Biochemist: How does a binder grip a helical surface where greasy leucine and isoleucine side chains lie among charged glutamates and lysines? That is the problem posed by our target, a four helix bundle protein from Bacteroidota.

The target sequence: MYTYNFEKLEIWQLSKNLTVMIYNTTKDFPDSEKFGITNQLRRAAVSIPTNIAEGVNKTSEKERSRYLQIAYGSSMEVISLLLISNELNYIYSEDLEKCRIIINEISNKINAYNRKLNTHSKS

The starting nanobody: EVQLVESGGGQVETGGSLRLSCQASGSISSILLMAWFRQRPGKEREFVATIITISGSTTYGSSVKGRFTISRDNAKSTVYLQMNSLKPEDTAVYYCYALLENPESWGQGTQVTVSS

Predicted starting complex, target first:
């Protein structure tokens, strides 16, 4: 009753945890990155749960899929920037791997939803 | 809070098998996923396997895929790591990991030693 539908979704919970992890990890990035990779990572990370929450409120499956694809793209942006950050020695491999397993599950769930939509639209 | 207790480590010969267990207690309904990490001597802790709590989806590190299997027993709140075809390179401390809403939880680790 006090809980929105998106809060019950495991994919939203995973993406929220990823976003918090990104904010905590980037706190230790150099100040020179404040408007560089730190900003880009945080923007991309926040976009994931935001678009999941927006998408699940749509009554149109086409619009829902559109928002989930934006979340998927933001997930790829996050992992790409994390890989770069690891190469720059801004993050440890352990933190990269924690984020990777979350991003993999988010990606898998979005892909599974899109496969389901293709099945329904062909029926 | 969530408490994680690993067991099942020990010494085994190359080619042998071991099964690790991780029993979760406390606020276990808040767990989103459970995983195994390992730390080989002189290395950073590395990902081994994960299982998503509700879906049961599993993912494996490339060095263990095909040899290790992660599974769970929801009735016992326990996650297992079946390790087959063990190699000396698998010698490490194996840690159970749980991602919660916040914070994450780690076990104390269990030693696995694979002799040549």
């Amino acid at each position: 009753m006090y809980t929105y539908n998106f809060e019950k979704l495991e994919i939203w919970q995973l993406s929220k945890n990823l976003t918090v992890m990104i904010y905590n990890t980037t706190k230790d990035f150099p100040d020179s990155e404040k408007f560089g990779i730190t900003n880009q990572l945080r923007r991309a990370a926040v976009s994931i749960p935001t678009n999941i929450a927006e998408g699940v409120n749509k009554t149109s499956e086409k619009e829902r899929s559109r928002y989930l694809q934006i979340a998927y793209g933001s997930s790829m942006e996050v992992i790409s920037l994390l890989l770069i950050s690891n190469e720059l020695n801004y993050i440890y491999s352990e933190d990269l791997e924690k984020c990777r397993i979350i991003i993999n599950e988010i990606s898998n769930k979005i892909n599974a939803y899109n496969r389901k939509l293709n099945t329904h639209s062909k029926s | 809070e969530v408490q994680l207790v690993e067991s099942g480590g020990g010494q085994v010969e190359t080619g042998g098998s071991l099964r690790l267990s991780c029993q979760a207690s406390g606020s276990i309904s808040s767990i989103l996923l459970m995983a195994w990490f390992r730390q080989r001597p002189g290395k950073e802790r590395e990902f081994v396997a994960t299982i998503i709590t509700i879906s049961g989806s599993t993912t494996y590190g490339s060095s263990v895929k095909g040899r290790f299997t992660i599974s769970r027993d929801n009735a016992k709140s326990t996650v297992y790591l079946q390790m087959n075809s063990l190699k000396p390179e698998d010698t490490a401390v194996y840690y159970c990991y749980a991602l919660l809403e916040n914070p994450e939880s780690w076990g104390q680790g269990t030693q696995v030693t694979v002799s040549s």

Structural biologist: Every structure and outcome here is a computer prediction, with no lab measurement behind it. Numbering runs sequentially along each chain, without an antibody scheme, and substitutions are always in the binder. Its three CDR loops face the helices, while its framework Arg45 forms a salt bridge with target Glu94.

Biochemist: In the first trial, does valine in place of Ile52 make the binder stickier?

Structural biologist: No, it is predicted to be about equally sticky, so the starting sequence remains the working design. Both side chains rest against target Glu10 and Glu105 from CDR2, suggesting that isoleucine's extra carbon adds little.

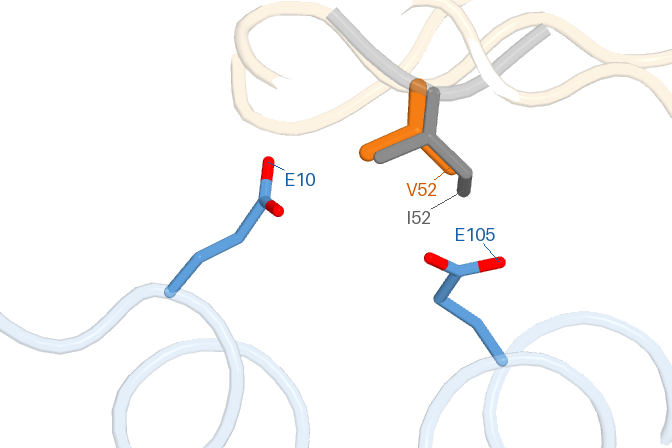
Valine in place of Ile52 near target Glu10 and Glu105, with the old side chain gray, the new one orange and target residues blue. Dashes in these pictures mark polar contacts in a single prediction; the description keeps to bonds found in a majority of the models.

Biochemist: Can a variant with phenylalanine in place of both Leu33 and Ile52 out-bind the working design?

Structural biologist: Yes, in the predictions, and both are carried forward. In CDR1, Leu33 only grazed the target, whereas Phe33 lies against its Ile101 and Ile102. Phe52 trades target Glu10 for Leu14 and Ile101 while keeping Glu105, which gains a hydrogen bond from binder Ser55. The rings probably cover the hydrophobic patch better, though their contributions cannot be separated.

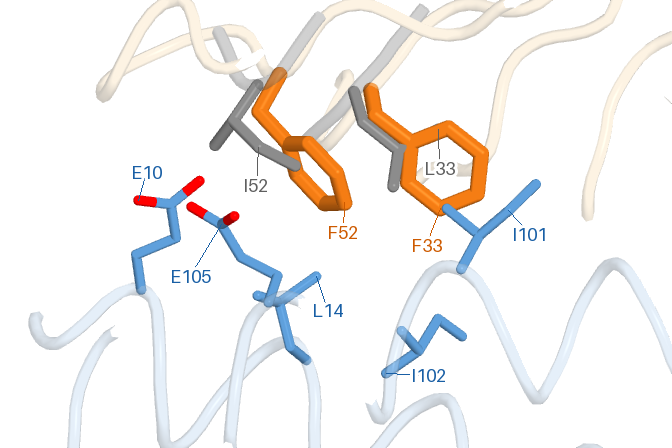
Phenylalanines in place of Leu33 and Ile52, with target Leu14, Ile101, Ile102 and Glu105.

Biochemist: Are leucine in place of Phe52, arginine in place of Ser55 and glutamine in place of Glu101 likely to harm binding?

Structural biologist: Yes, harm is predicted, so none is kept. Leu52 loses target Leu14 and Ile101, and Arg55 gives up the hydrogen bond without finding a steady partner. In CDR3, Gln101 preserves the old contacts, so suspicion falls on CDR2.

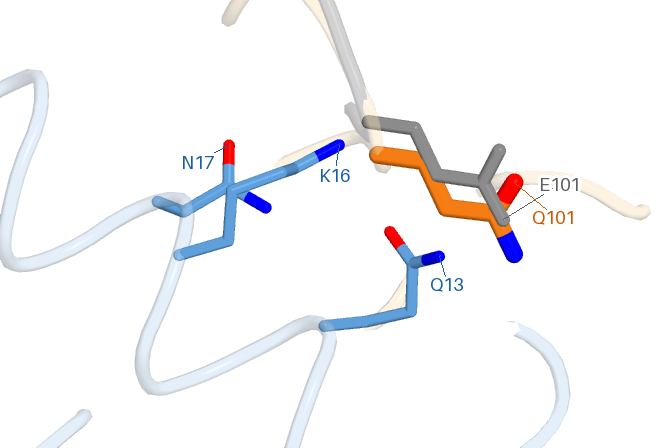
Glutamine in place of Glu101, with target Gln13, Lys16 and Asn17.

Biochemist: Does phenylalanine in place of Leu32 make it stickier?

Structural biologist: Yes, it is modelled as stickier and joins the working design. Like leucine, this CDR1 ring sits against target Gln13 and Leu14. It may cover them more fully, but the contacts offer no clear explanation, and some are even lost elsewhere.

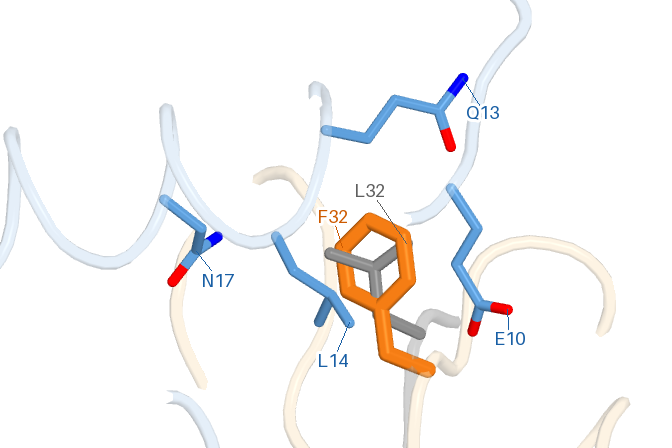
Phenylalanine in place of Leu32, with target Gln13 and Leu14.

Biochemist: With only leucine in place of Phe52, can the variant out-bind the working design?

Structural biologist: No, its predicted binding falls far short. Leucine touches target Glu105 but no longer Leu14 or Ile101, and binder Ser55 loses its hydrogen bond. Being hydrophobic seems insufficient here without the ring's reach, so Phe52 stays.

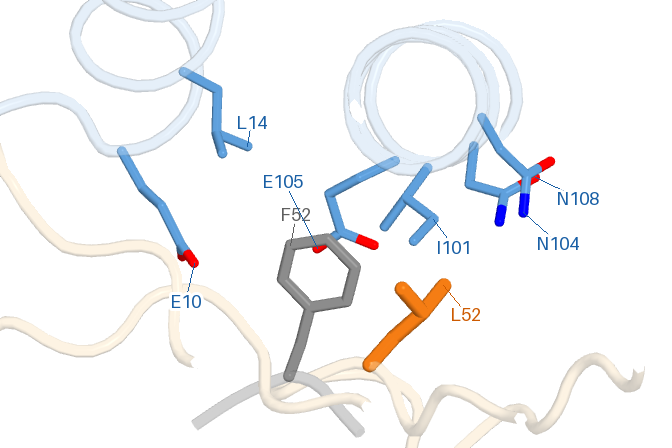
Leucine in place of Phe52, with target Leu14, Ile101 and Glu105.

Biochemist: Is it harmful to put asparagine in place of Thr50, tyrosine in place of Phe52 and valine in place of Leu100?

Structural biologist: Yes, binding is expected to weaken, and all are dropped. Tyr52 hydrogen bonds to target Asn104 and the Ile101 backbone but leaves Leu14, and the bond from binder Ser55 disappears. Asn50 still meets target Ile101, and Val100 remains peripheral. The new polar contacts may not repay the lost ones.

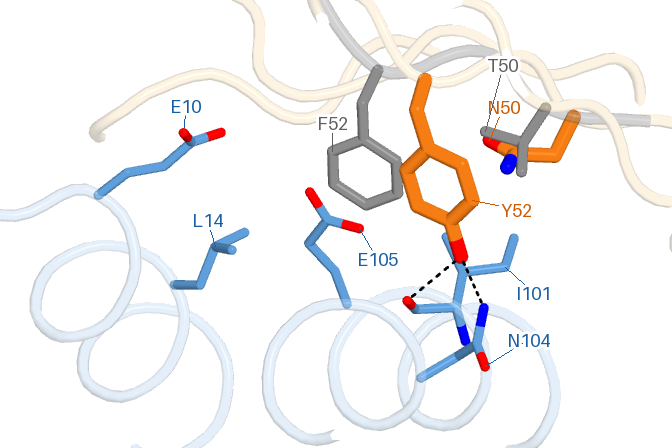
Asparagine in place of Thr50 and tyrosine in place of Phe52, with target Leu14, Ile101 and Asn104.

Biochemist: Does arginine in place of Ser55, by itself, make it stickier?

Structural biologist: No, less sticky by prediction, so serine stays. Its hydrogen bond to target Glu105 becomes a salt bridge, but the positive charge also approaches target Lys109. Repulsion, or the cost of pinning down a long side chain, could outweigh the attraction.

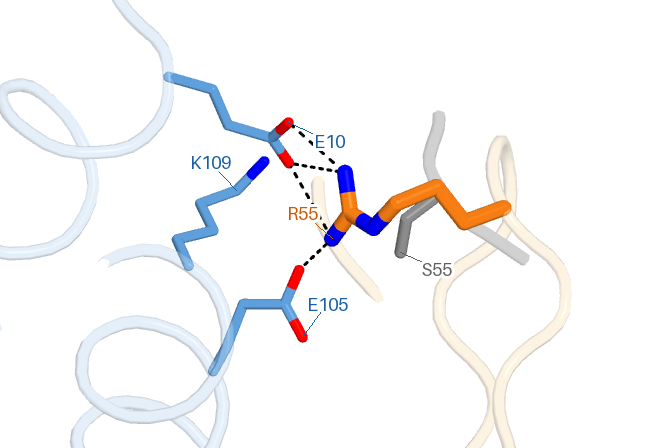
Arginine in place of Ser55, with target Glu105 and Lys109.

Biochemist: Can arginine in place of Phe52, asparagine in place of Thr59 and tyrosine in place of Glu104 beat the working design?

Structural biologist: No, the variant is predicted to fall far short and is discarded. It has no reliable docked position, so its contacts are unknown. It puts a charge where a ring covered hydrophobic residues and removes the acid that paired with target Lys98, either of which could be costly.

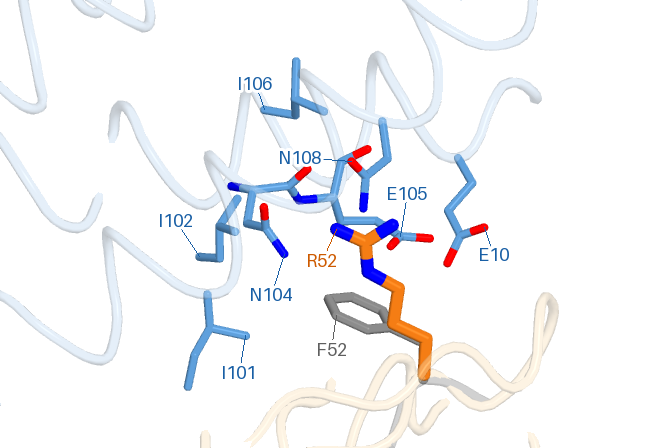
Arginine in place of Phe52, laid onto the earlier design's pose, with target Glu10, Ile101 and Glu105.

Biochemist: Are tyrosine in place of Ser57 and serine in place of Glu101 likely to hurt?

Structural biologist: Yes, the predicted binding is weaker, and neither is kept. Both positions only brush the target, before and after. However, binder Ser55 loses its bond to target Glu105, perhaps because the bulky tyrosine disturbs CDR2.

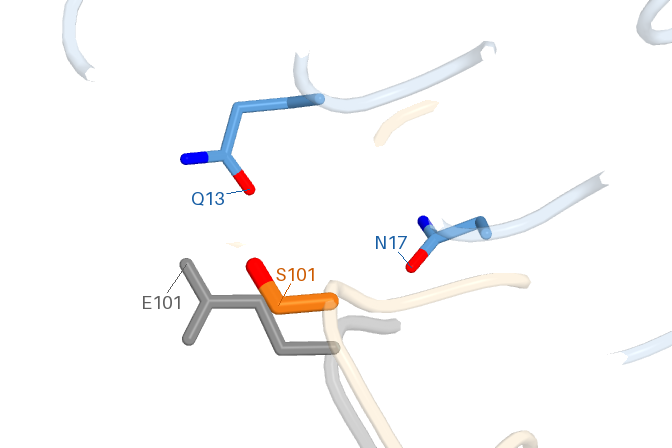
Serine in place of Glu101, with target Gln13 and Asn17.

Biochemist: Do tyrosine in place of Phe33 and glutamine in place of Thr50 make it stickier?

Structural biologist: No, it is computed to be far less sticky, with no trustworthy pose, so both are dropped. Each original residue lay against target Ile101. Adding a hydroxyl and a longer polar side chain could crowd that greasy spot, but neither can be blamed alone.

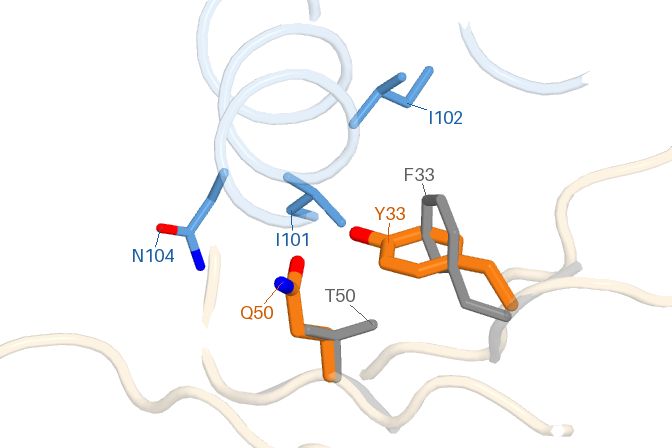
Tyrosine in place of Phe33 and glutamine in place of Thr50, laid onto the earlier design's pose, with target Ile101 and Ile102.

Biochemist: Can arginine in place of Ile54, with glycine in place of Pro103, out-bind the working design?

Structural biologist: Yes, the model says it can, and both are adopted. Arg54 lies against target Glu10 as isoleucine did, and may offer a complementary charge, although no salt bridge appears. Position 103 has no steady contact either way, but glycine might relax CDR3. Binder Phe32 also reaches target Glu10, and binder Glu101 regains a backbone hydrogen bond to target Lys16.

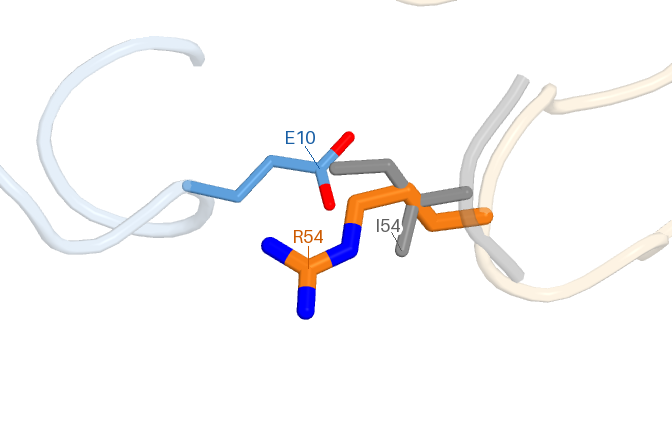
Arginine in place of Ile54, with target Glu10.

Biochemist: Are isoleucine in place of Thr58, alanine in place of Leu100 and isoleucine in place of Glu101 likely to be harmful?

Structural biologist: No, they are predicted to help, and all enter the working design. Their own contacts hardly explain it: position 58 stays off the target, 100 still grazes target Asn17, and 101 keeps its backbone bond. Binder Phe33 regains target Ile102, so the effect may be indirect.

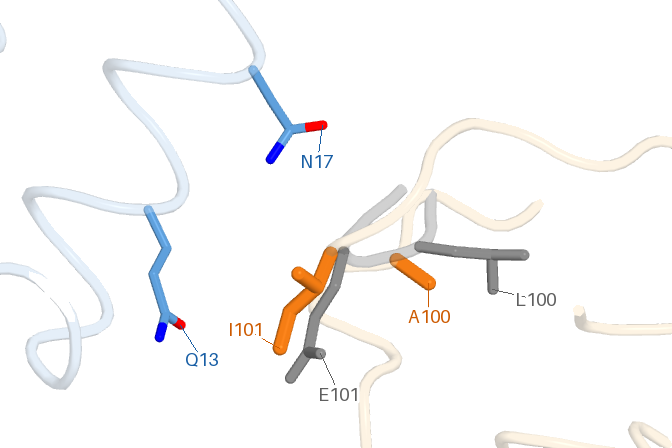
Alanine in place of Leu100 and isoleucine in place of Glu101, with target Gln13 and Asn17.

Biochemist: Do leucine in place of Phe32 and serine in place of Thr53 make it stickier?

Structural biologist: No, the predicted grip is about the same, and the working design stands. Leu32 holds target Gln13 and Leu14 but loses Glu10, while position 53 makes no steady contact before or after. The ring's earlier advantage may depend on the surrounding sequence.

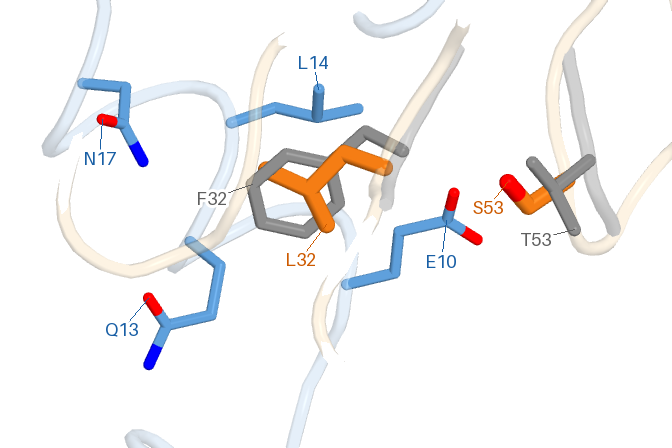
Leucine in place of Phe32 and serine in place of Thr53, with target Glu10, Gln13 and Leu14.

Biochemist: Can phenylalanine in place of both Leu99 and Ile101, with glutamine in place of Glu104, out-bind it?

Structural biologist: No, the variant falls short in the model and is set aside. Phe99 adds target Leu14 and Met21, and Phe101 lies against target Gln13 and Lys16. But Gln104 reduces the salt bridge with target Lys98 to a hydrogen bond. Losing that charge pair, or crowding CDR3, may outweigh the broader contact.

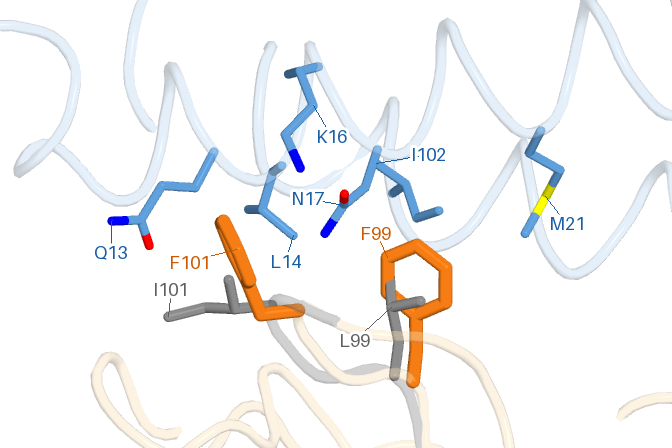
Phenylalanines in place of Leu99 and Ile101, with target Gln13, Leu14, Lys16 and Met21.

Biochemist: Would methionine in place of Phe32, valine in place of Thr50 and tryptophan in place of Tyr97 be harmful?

Structural biologist: No, the prediction is neutral, so nothing is carried forward. Each keeps its target partners: Glu10, Gln13 and Leu14 for methionine, Ile101 for valine, and Lys98 for tryptophan. Similar shape or greasiness seems to suffice, although gains and losses elsewhere may cancel.

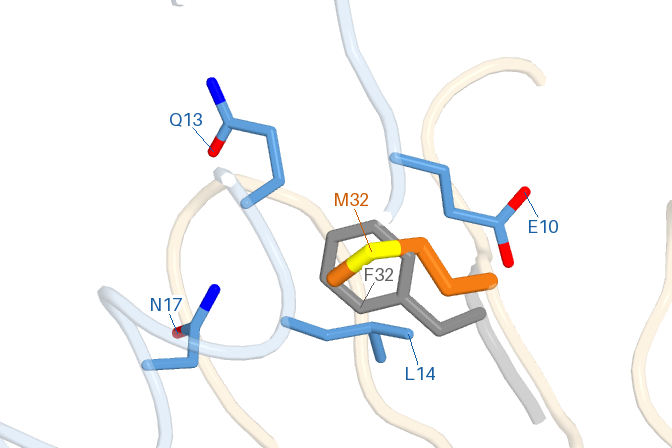
Methionine in place of Phe32, with target Glu10, Gln13 and Leu14.

Biochemist: Does glutamine in place of Phe33 make it stickier?

Structural biologist: No, it is predicted to be far less sticky, so Phe33 stays. The ring pressed on target Ile101 and Ile102, which glutamine scarcely reaches. A flexible polar amide is probably poor cover for two isoleucines, and new contacts elsewhere do not compensate.

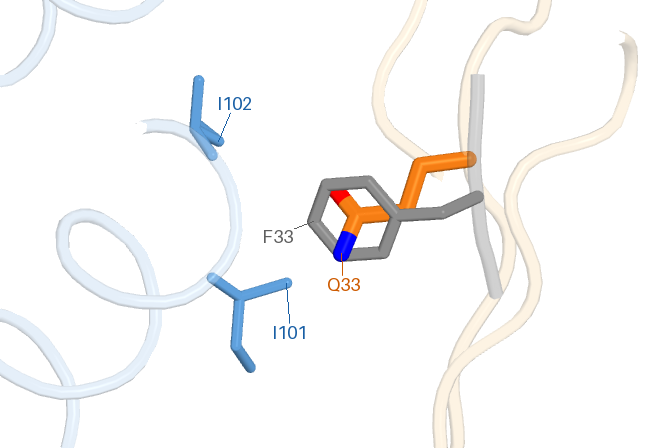
Glutamine in place of Phe33, with target Ile101 and Ile102.

Biochemist: Can tyrosine in place of both Thr50 and Phe52, with threonine in place of Ile101, out-bind the working design?

Structural biologist: No, predicted binding is weaker, and none is kept. Tyr50 adds a hydrogen bond to target Asn104, and Thr101 retains the backbone bond. Tyr52 bonds to target Glu10 but leaves Leu14 and Ile101, while binder Ser55 and Ser57 both release target Glu105. The hydroxyl may draw that ring off the hydrophobic patch.

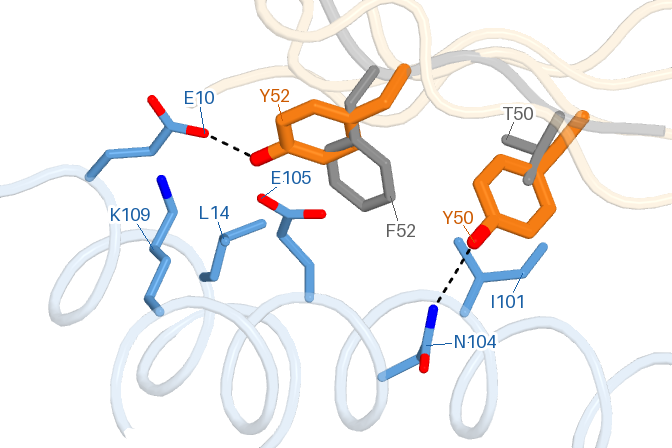
Tyrosines in place of Thr50 and Phe52, with target Glu10, Leu14, Ile101, Asn104 and Glu105.

Biochemist: Which design comes out best overall?

Structural biologist: The one carrying Phe32, Phe33, Phe52, Arg54, Ile58, Ala100, Ile101 and Gly103. It is confidently modelled and predicted to bind far better than the start.

Its sequence: EVQLVESGGGQVETGGSLRLSCQASGSISSIFFMAWFRQRPGKEREFVATIFTRSGSITYGSSVKGRFTISRDNAKSTVYLQMNSLKPEDTAVYYCYALAINGESWGQGTQVTVSS

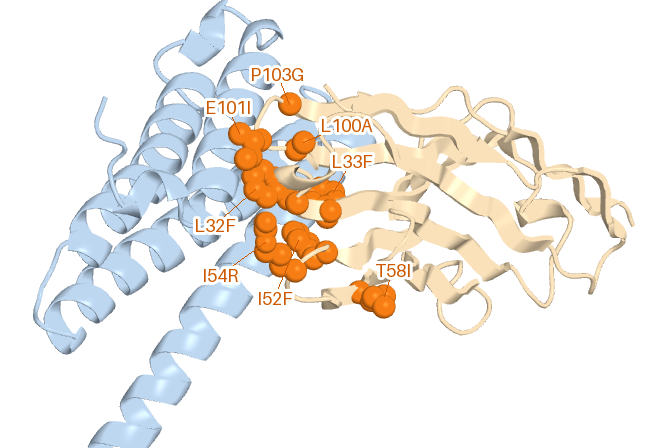
The whole final complex, with the target pale blue, the binder pale orange and side chains that differ from the start as orange spheres.

Biochemist: So what does this target want from a binder?

Structural biologist: The predictions favor phenylalanines at binder positions 33 and 52, covering target Leu14, Ile101 and Ile102. Single substitutions support both most directly. Position 32 appears to accept several hydrophobic side chains, while 50 seems to suit compact threonine or valine.

Around that core, the favored design has Ser55 and Ser57 hydrogen bonding to target Glu105, and an acid at 104 paired with target Lys98. Its framework Arg45, Phe47 and Trp106 also lie along the helix, but are never varied.

The predictions argue against glutamine at 33, leucine at 52 and arginine at 55 and, less directly, against polar groups at 52. Extra hydrogen bonds do not seem worth uncovering the hydrophobic patch.